This target is a SWIM-type domain-containing protein known from marine sediment metagenome sequence, and the stretch used here may be only one domain of it. SWIM domains are generally zinc-binding modules. The binder is a nanobody, a single antibody domain that reaches its target mainly through three loops, CDR1, CDR2 and CDR3. Residues are numbered sequentially along each chain as shown.

Target sequence: MISDDIELNANHTHWMMASYKHYVIADHDAENRITDQEKGERVKWCKENLDLRYYRNNPSWCCSSQVNKSGHCPHWVFYFMKVEDAAAFKLRWK

Starting binder sequence: QVQLVETGGGLVQPGGSLKLSCAASGSSYILEIWGWYRQAPGKQRELVATMAGGKPIISEDSVKGRFTISRDNAKNTVYLQMNSLKPEDTAVYYCNAFPDVSSDDDYWGQGTQVTVSS

The site lies mostly on helices. One helix supplies a run of small alanines, Ala86 to Ala88, with Leu91 beside them. Acidic Glu84 and Asp85 lie towards one end, while basic Lys90, Arg92 and Lys94 lie towards the other. Trp45 and Asn49 come from a separate helix. In the starting model, the binder's Ile33 and Thr50 pack against the alanines and Leu91, its Phe98 lies against Lys90, Leu91 and Lys94, and its Asp106 forms a salt bridge with Lys94.

All structures and outcomes below are computed by structure prediction, and none has been tested by experiment. Each variant is compared with the parent sequence, meaning the best design so far.

Q: Categorise phenylalanine 98 to arginine, in CDR3: affinity-enhancing, affinity-reducing, or affinity-neutral.

A: Affinity-reducing, by prediction, so the parent sequence stays as it is. In the parent, Phe98 packs against the target's Lys90, Leu91 and Lys94. The variant's interface isn't modelled with confidence, so its new contacts can't be read. A likely reason for the drop is charge: arginine brings a positive group towards two lysines that are positive themselves.

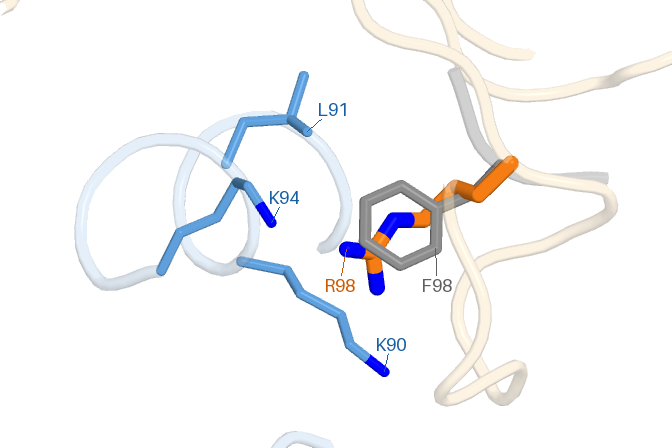
Phenylalanine 98 to arginine, with the old side chain in gray, the new one in orange, and the target's Lys90, Leu91 and Lys94 in blue. Dashes in these pictures mark polar contacts in a single prediction; the discussion ignores those that don't recur across predictions.

Q: Is the serine 103 to threonine variant, also in CDR3, predicted to bind the target more strongly?

A: No, it appears comparable, and the parent sequence is kept. Ser103 uses its backbone, not its side chain, to hydrogen-bond with the target's Lys90. Threonine keeps the hydroxyl and adds a methyl group, a small change that may matter little where the backbone does the work. The variant's pose is uncertain, so the model can't show whether the bond survives.

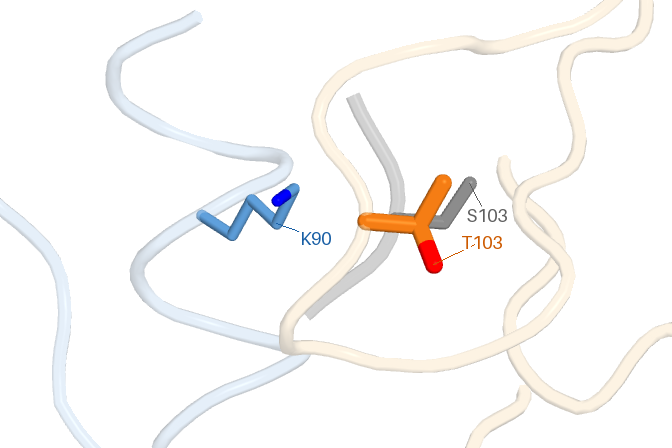
Serine 103 to threonine, shown near the target's Lys90.

Q: I would like to ask, if you don't mind, whether glycine 35 to arginine, in CDR1, is bad news for the binding of the binder.

A: Yes, it's predicted to be bad news, and the parent sequence doesn't change. Gly35 has no side chain and makes only marginal contact with the target's Leu91. Arginine is long and charged, and the model finds no reliable placement for the variant. The probable problem is size, with a large group arriving where there was almost nothing.

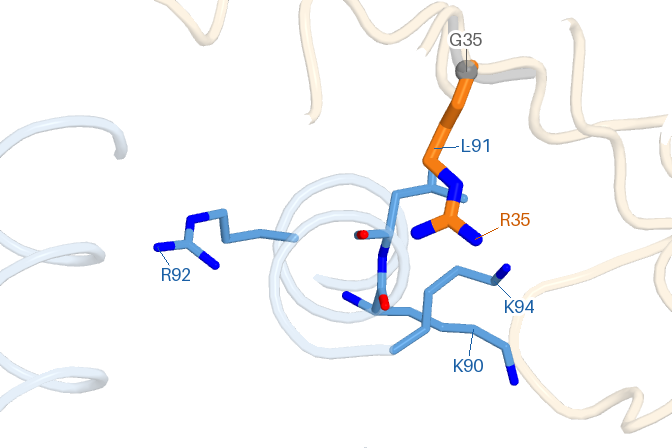
Glycine 35 to arginine, laid onto the earlier design's pose, near the target's Lys90, Leu91, Arg92 and Lys94.

Q: Categorise glutamate 32 to glutamine, in CDR1: affinity-enhancing, affinity-reducing, or affinity-neutral.

A: Affinity-neutral, as far as the prediction goes, and the variant isn't carried forward. Neither Glu32 nor its replacement holds a steady contact with the target, so losing the negative charge plausibly costs little. Elsewhere, the binder's Tyr37, Thr50 and Trp108 gain packing against the target's Leu91, Ala87 and Lys94 respectively, yet the overall prediction hardly moves.

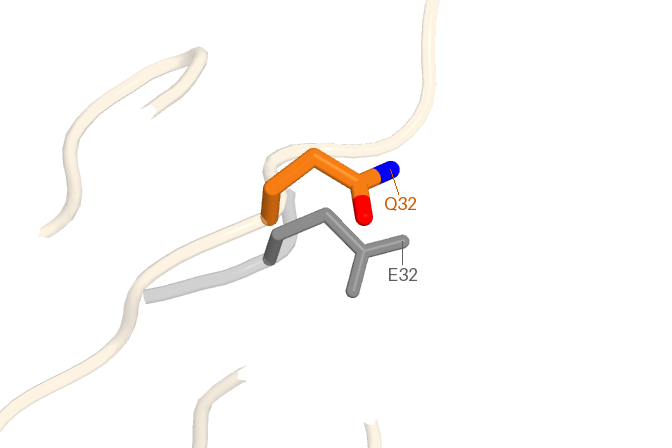
Glutamate 32 to glutamine, with no target residue close enough to be drawn.

Q: Is the glycine 35 to tyrosine variant predicted to bind the target more strongly?

A: No, it appears to bind more weakly, and the parent sequence stands. Gly35 only grazes the target's Leu91, and the tyrosine variant has no pose that can be trusted. Tyrosine has no charge at neutral pH, but like arginine it is far larger than glycine. That makes bulk the simplest inference for both losses.

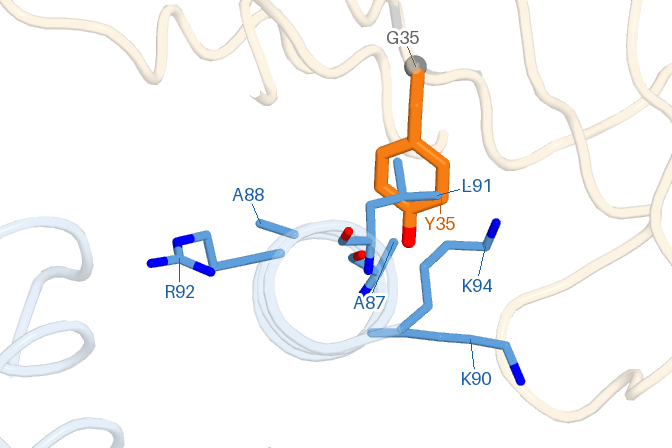
Glycine 35 to tyrosine, laid onto the earlier design's pose, near the target's Ala87, Ala88, Lys90, Leu91, Arg92 and Lys94.

Q: I would like to ask, if you don't mind, whether phenylalanine 98 to tyrosine is bad news for the binding of the binder.

A: No, it's good news, and a large gain by prediction, so this variant becomes the new parent sequence. Tyr98 still packs against the target's Lys90, Leu91 and Lys94. It keeps the aromatic ring and adds a hydroxyl, which probably suits a patch where a greasy leucine sits between polar lysines. Other contacts shift too: Tyr37 packs on Leu91, Thr50 packs on Ala87, Lys55 forms a salt bridge with Glu84, and the binder's Arg45 no longer sits close to the like-charged Lys94.

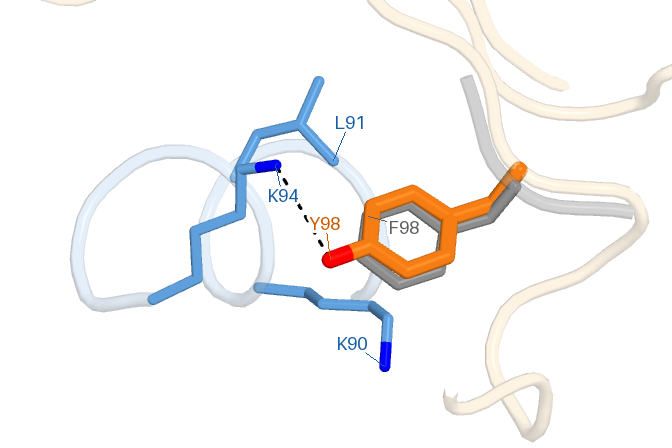
Phenylalanine 98 to tyrosine, against the target's Lys90, Leu91 and Lys94.

Q: Categorise glycine 35 to glutamate, now in the Tyr98 parent: affinity-enhancing, affinity-reducing, or affinity-neutral.

A: Affinity-reducing, with a large predicted loss, and the parent sequence is retained. A negative side chain might look attractive near the target's lysines, but the model offers no dependable pose for it. Gly35 itself has only a slight contact with Leu91. Size again seems the likeliest obstacle, since glutamate shares it with the other replacements tried here.

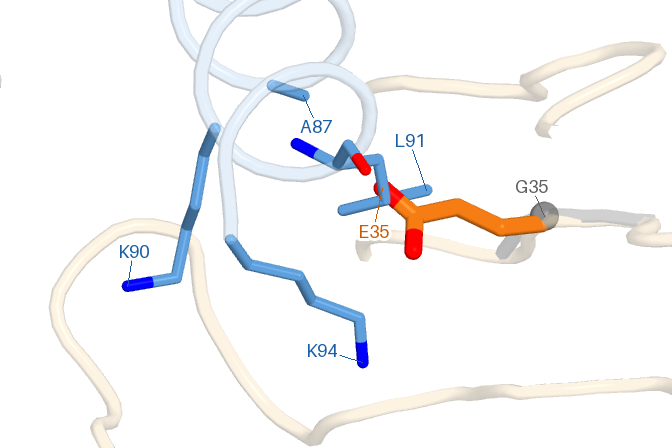
Glycine 35 to glutamate, laid onto the earlier design's pose, near the target's Ala87, Lys90, Leu91 and Lys94.

Q: Is the serine 59 to glycine variant, in CDR2, predicted to bind the target more strongly?

A: No, it appears comparable, and the parent sequence goes on unchanged. Ser59 sits at the edge of the interface, with a light contact to the target's Asn49, and glycine keeps a similar one. Thr50 loses its packing on Ala87, without a clear cost. Presumably the small serine side chain was contributing little, so removing it changes little.

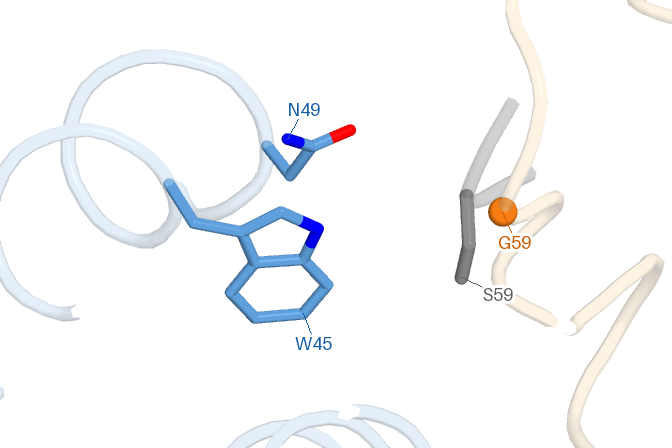
Serine 59 to glycine, near the target's Trp45 and Asn49.

Q: I would like to ask, if you don't mind, whether isoleucine 57 to leucine, in CDR2, is bad news for the binding of the binder.

A: Neither good nor bad, according to the prediction, and the parent sequence keeps its isoleucine. Ile57 packs against the target's Glu84 and Ala88. Leu57 instead makes lighter contact with Asn49, Leu50 and Ala88. The two side chains are equally greasy and differ only in shape, which may be why the shift in contacts comes out even.

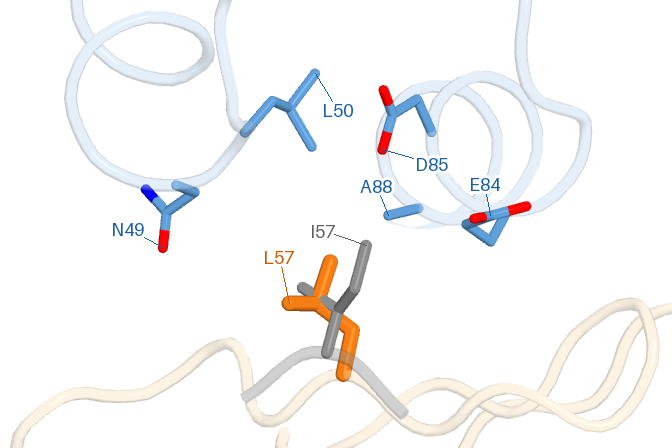
Isoleucine 57 to leucine, near the target's Asn49, Leu50, Glu84, Asp85 and Ala88.

Q: Categorise glycine 35 to lysine: affinity-enhancing, affinity-reducing, or affinity-neutral.

A: Affinity-reducing, and by a wide margin in the prediction, so the parent sequence holds. The variant can't be placed with confidence, and the glycine it replaces only skims the target's Leu91. Lysine, arginine, glutamate and tyrosine differ in charge, but all are much bulkier than glycine, and all are predicted to weaken binding. Lack of room is the inference that covers all four.

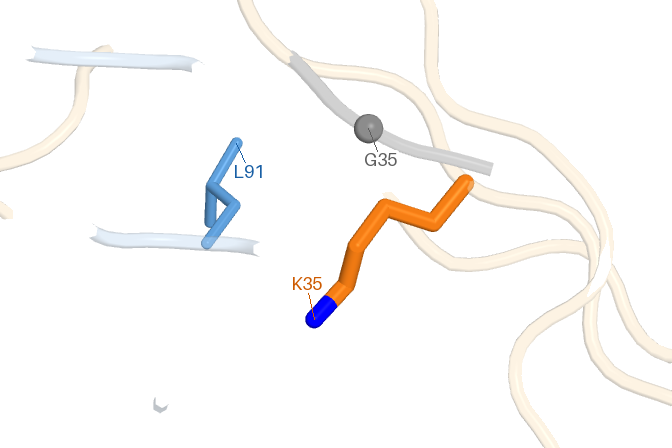
Glycine 35 to lysine, near the target's Leu91.

Q: Is the isoleucine 33 to valine variant, in CDR1, predicted to bind the target more strongly?

A: Yes, it appears to bind more strongly, and it becomes the new parent sequence. Val33 packs on the same two target residues as Ile33 did, Ala87 and Leu91. Valine is one carbon smaller and just as greasy, so it may simply fit better against this surface. The contacts don't prove that, and the salt bridge between the binder's Lys55 and the target's Glu84 is actually lost.

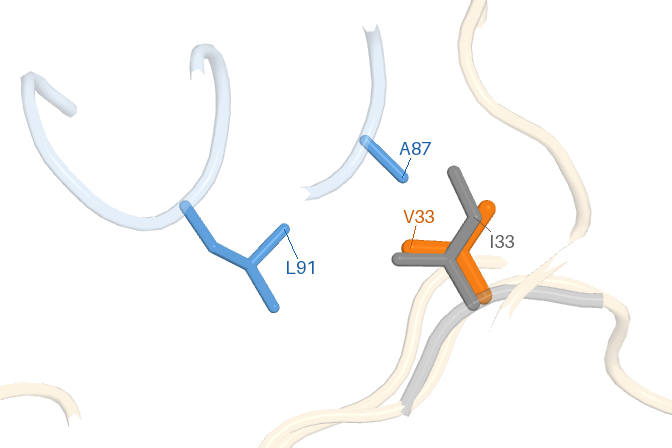
Isoleucine 33 to valine, against the target's Ala87 and Leu91.

Q: I would like to ask, if you don't mind, whether serine 103 to threonine, tried again in the newer parent, is bad news for the binding of the binder.

A: Neither good nor bad, on the model's estimate, and Ser103 stays. This time the pose is clear: the backbone hydrogen bond to the target's Lys90 is present both before and after. Because that bond doesn't depend on the side chain, an extra methyl group would be expected to make little difference.

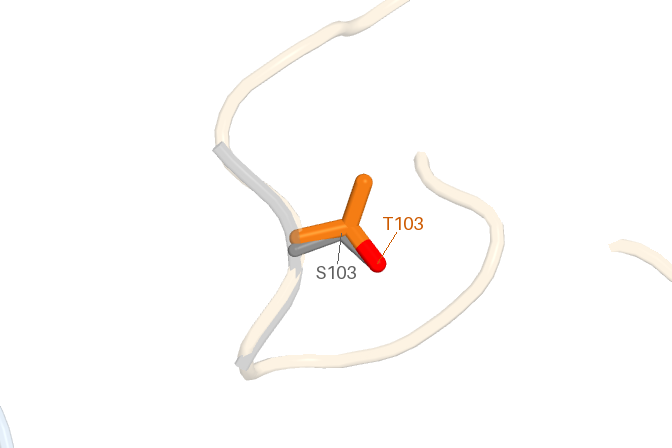
Serine 103 to threonine in the newer parent, with no target residue close enough to be drawn.

Q: Categorise serine 59 to arginine: affinity-enhancing, affinity-reducing, or affinity-neutral.

A: Affinity-neutral, by prediction, and the parent sequence is unaltered. Ser59 lightly touches the target's Trp45 and Asn49. Arginine reaches further, brushing Asn49, Leu50, Glu84 and Ala88, but none of these contacts is firm. Meanwhile Thr50 and Ile57 both lose their packing on Ala88. The added reach and the lost packing may roughly cancel.

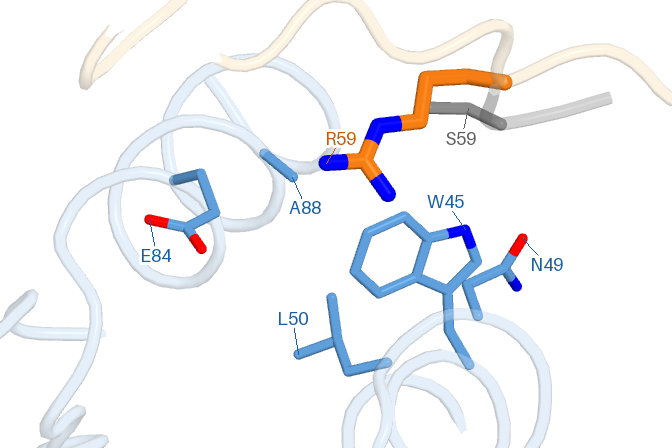
Serine 59 to arginine, near the target's Trp45, Asn49, Leu50, Glu84 and Ala88.

Q: Is the isoleucine 57 to valine variant predicted to bind the target more strongly?

A: No, it appears comparable, so isoleucine remains in the parent sequence. Val57 packs on the target's Glu84 and Ala88, just as Ile57 does. With one greasy, branched side chain standing in for another and the contacts preserved, a flat result is what one would expect.

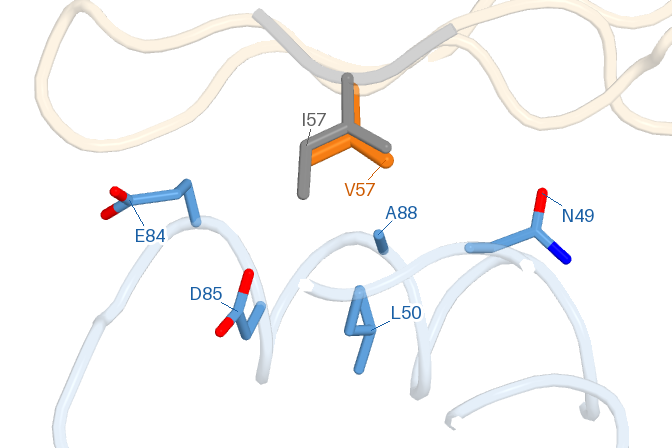
Isoleucine 57 to valine, near the target's Asn49, Leu50, Glu84, Asp85 and Ala88.

Q: I would like to ask, if you don't mind, whether tyrosine 98 to arginine is bad news for the binding of the binder.

A: Yes, it's bad news, with a large predicted loss, and the parent sequence keeps Tyr98. In this parent, Tyr98 packs on the target's Lys90, Leu91 and Lys94 and also hydrogen-bonds with Lys94. Arg98 still packs on Lys90 and Leu91, but its positive charge now sits close to both lysines, and repulsion is the likely cause. Nearby, Asn96 loses its hydrogen bond to Lys94, Ser103 loses its backbone bond to Lys90, and Tyr37 loses its packing on Lys94.

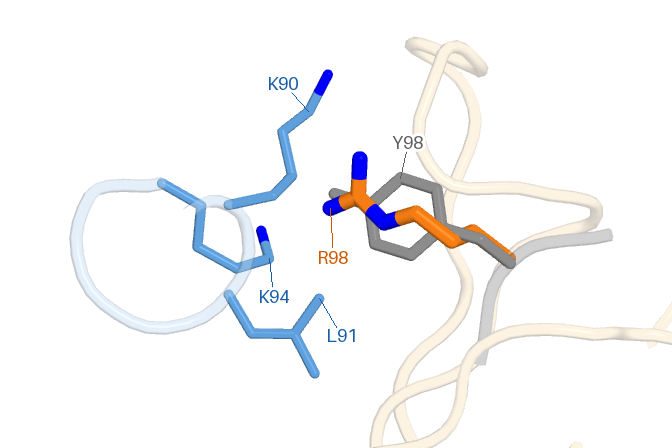
Tyrosine 98 to arginine, against the target's Lys90, Leu91 and Lys94.

Q: Categorise leucine 31 to phenylalanine, in CDR1: affinity-enhancing, affinity-reducing, or affinity-neutral.

A: Affinity-neutral, the model suggests, and the replacement isn't adopted. Leu31 makes no steady contact with the target, and neither does the larger, aromatic Phe31. Extra greasy surface probably helps only where it meets the target, and here it doesn't.

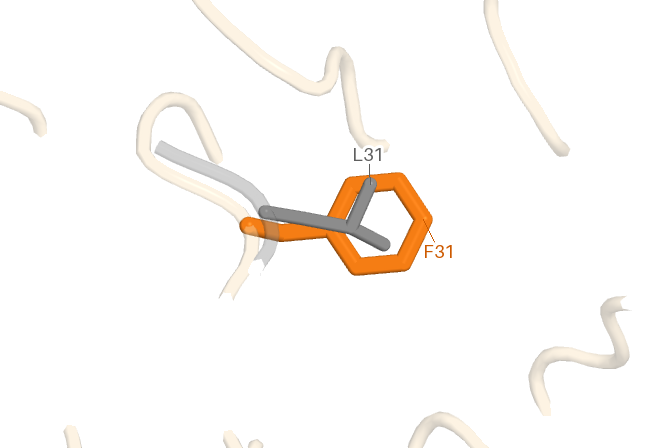
Leucine 31 to phenylalanine, with no target residue close enough to be drawn.

Q: Is the serine 59 to leucine variant predicted to bind the target more strongly?

A: Yes, it appears to bind more strongly, and it becomes the new parent sequence. Where Ser59 had only a light touch on the target's Trp45 and Asn49, Leu59 packs firmly against both. A greasy side chain plausibly suits the broad aromatic face of a tryptophan better than small, polar serine does. Ile57 gives up its packing on Ala88, but the net prediction is still a gain.

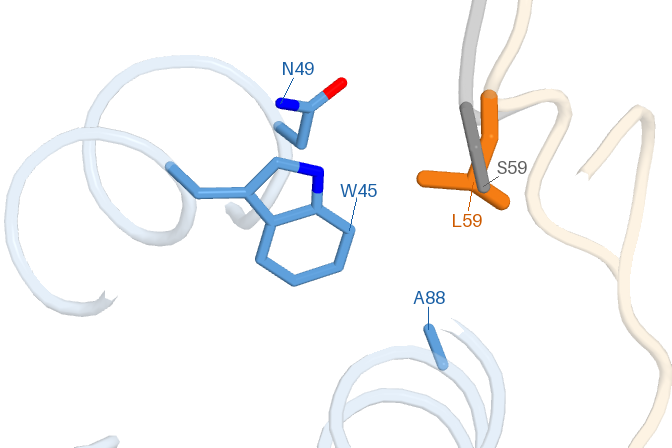
Serine 59 to leucine, near the target's Trp45, Asn49 and Ala88.

Q: I would like to ask, if you don't mind, whether asparagine 96 to glycine, in CDR3, is bad news for the binding of the binder.

A: Yes, it's expected to be bad news, and the parent sequence keeps Asn96. That asparagine hydrogen-bonds with the target's Lys94, whereas Gly96 has no steady contact with the target at all. Asp106 gains some packing on Lys94, but evidently not enough to compensate. Losing a polar side chain that partners a lysine is the likely reason.

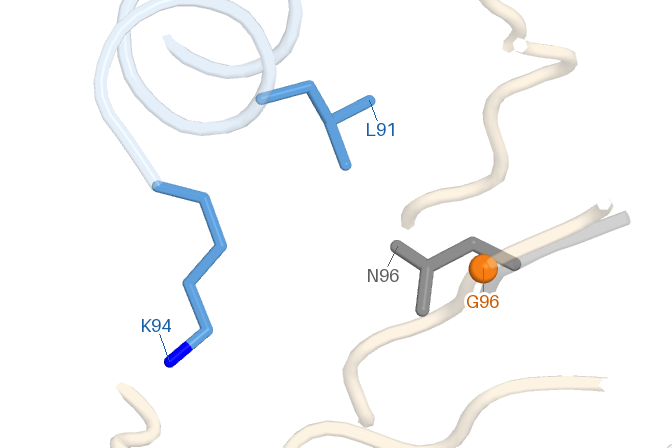
Asparagine 96 to glycine, near the target's Leu91 and Lys94.

Q: Categorise lysine 55 to valine, in CDR2: affinity-enhancing, affinity-reducing, or affinity-neutral.

A: Affinity-neutral, in the model's view, and Lys55 stays in the parent sequence. Both side chains pack on the target's Glu84. One might expect lysine's positive charge to matter beside a glutamate, but this parent shows no salt bridge between them, which may be why valine does about as well.

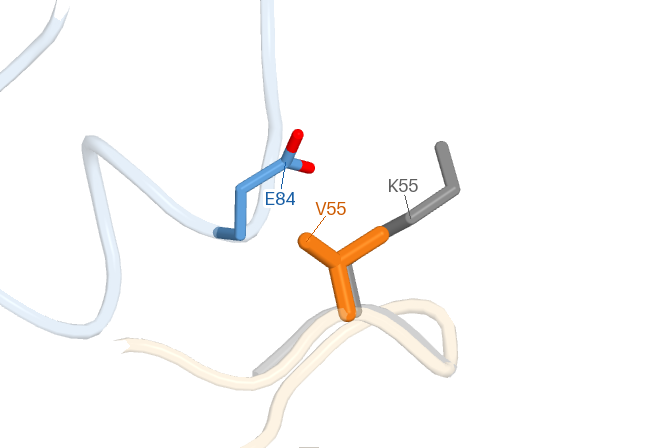
Lysine 55 to valine, against the target's Glu84.

The best design overall is therefore the starting nanobody with three replacements: phenylalanine 98 to tyrosine, isoleucine 33 to valine, and serine 59 to leucine. Together they are predicted to bind far better than the start.

Final binder sequence: QVQLVETGGGLVQPGGSLKLSCAASGSSYILEVWGWYRQAPGKQRELVATMAGGKPIILEDSVKGRFTISRDNAKNTVYLQMNSLKPEDTAVYYCNAYPDVSSDDDYWGQGTQVTVSS

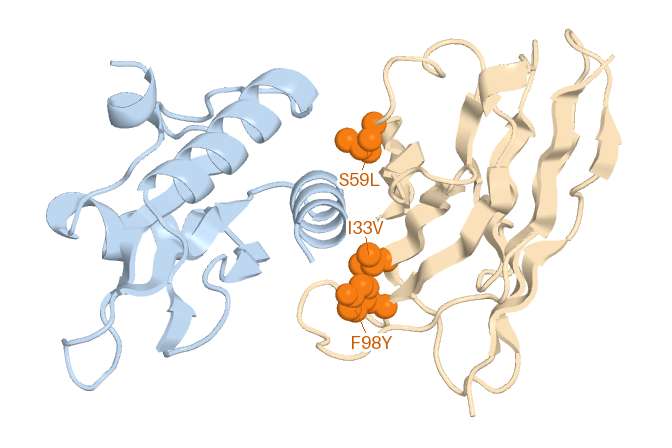
The whole final complex, with the target in pale blue, the binder in pale orange, and the side chains that differ from the start as orange spheres.

So what does this target want from a binder? At position 98, the predictions favor an aromatic side chain over the target's Lys90, Leu91 and Lys94, with tyrosine well ahead of phenylalanine. Arginine is the one to avoid, since it fails in both parents where it is tried. Around Lys94, they favor polar or acidic partners: Asn96 loses ground when cut back to glycine, and Asp106 holds a salt bridge there, though no variant tests it.

At position 33, a compact greasy residue facing Ala87 and Leu91 does best, with valine ahead of isoleucine. At position 59, leucine against Trp45 and Asn49 improves on serine, while glycine and arginine bring no gain over it. Position 35 is best left as glycine, because every larger side chain tried there is predicted to hurt, whatever its charge.

Other positions look more forgiving. Swapping one greasy residue for another at 57, valine for lysine at 55, or threonine for serine at 103 makes little predicted difference, and neither do the changes tried at 31 and 32, which lie out of steady contact. The general lesson the predictions favor is to match greasy to greasy over the alanines, Leu91 and Trp45, to offer the lysines aromatic, polar or acidic company, and to keep added positive charge away from them.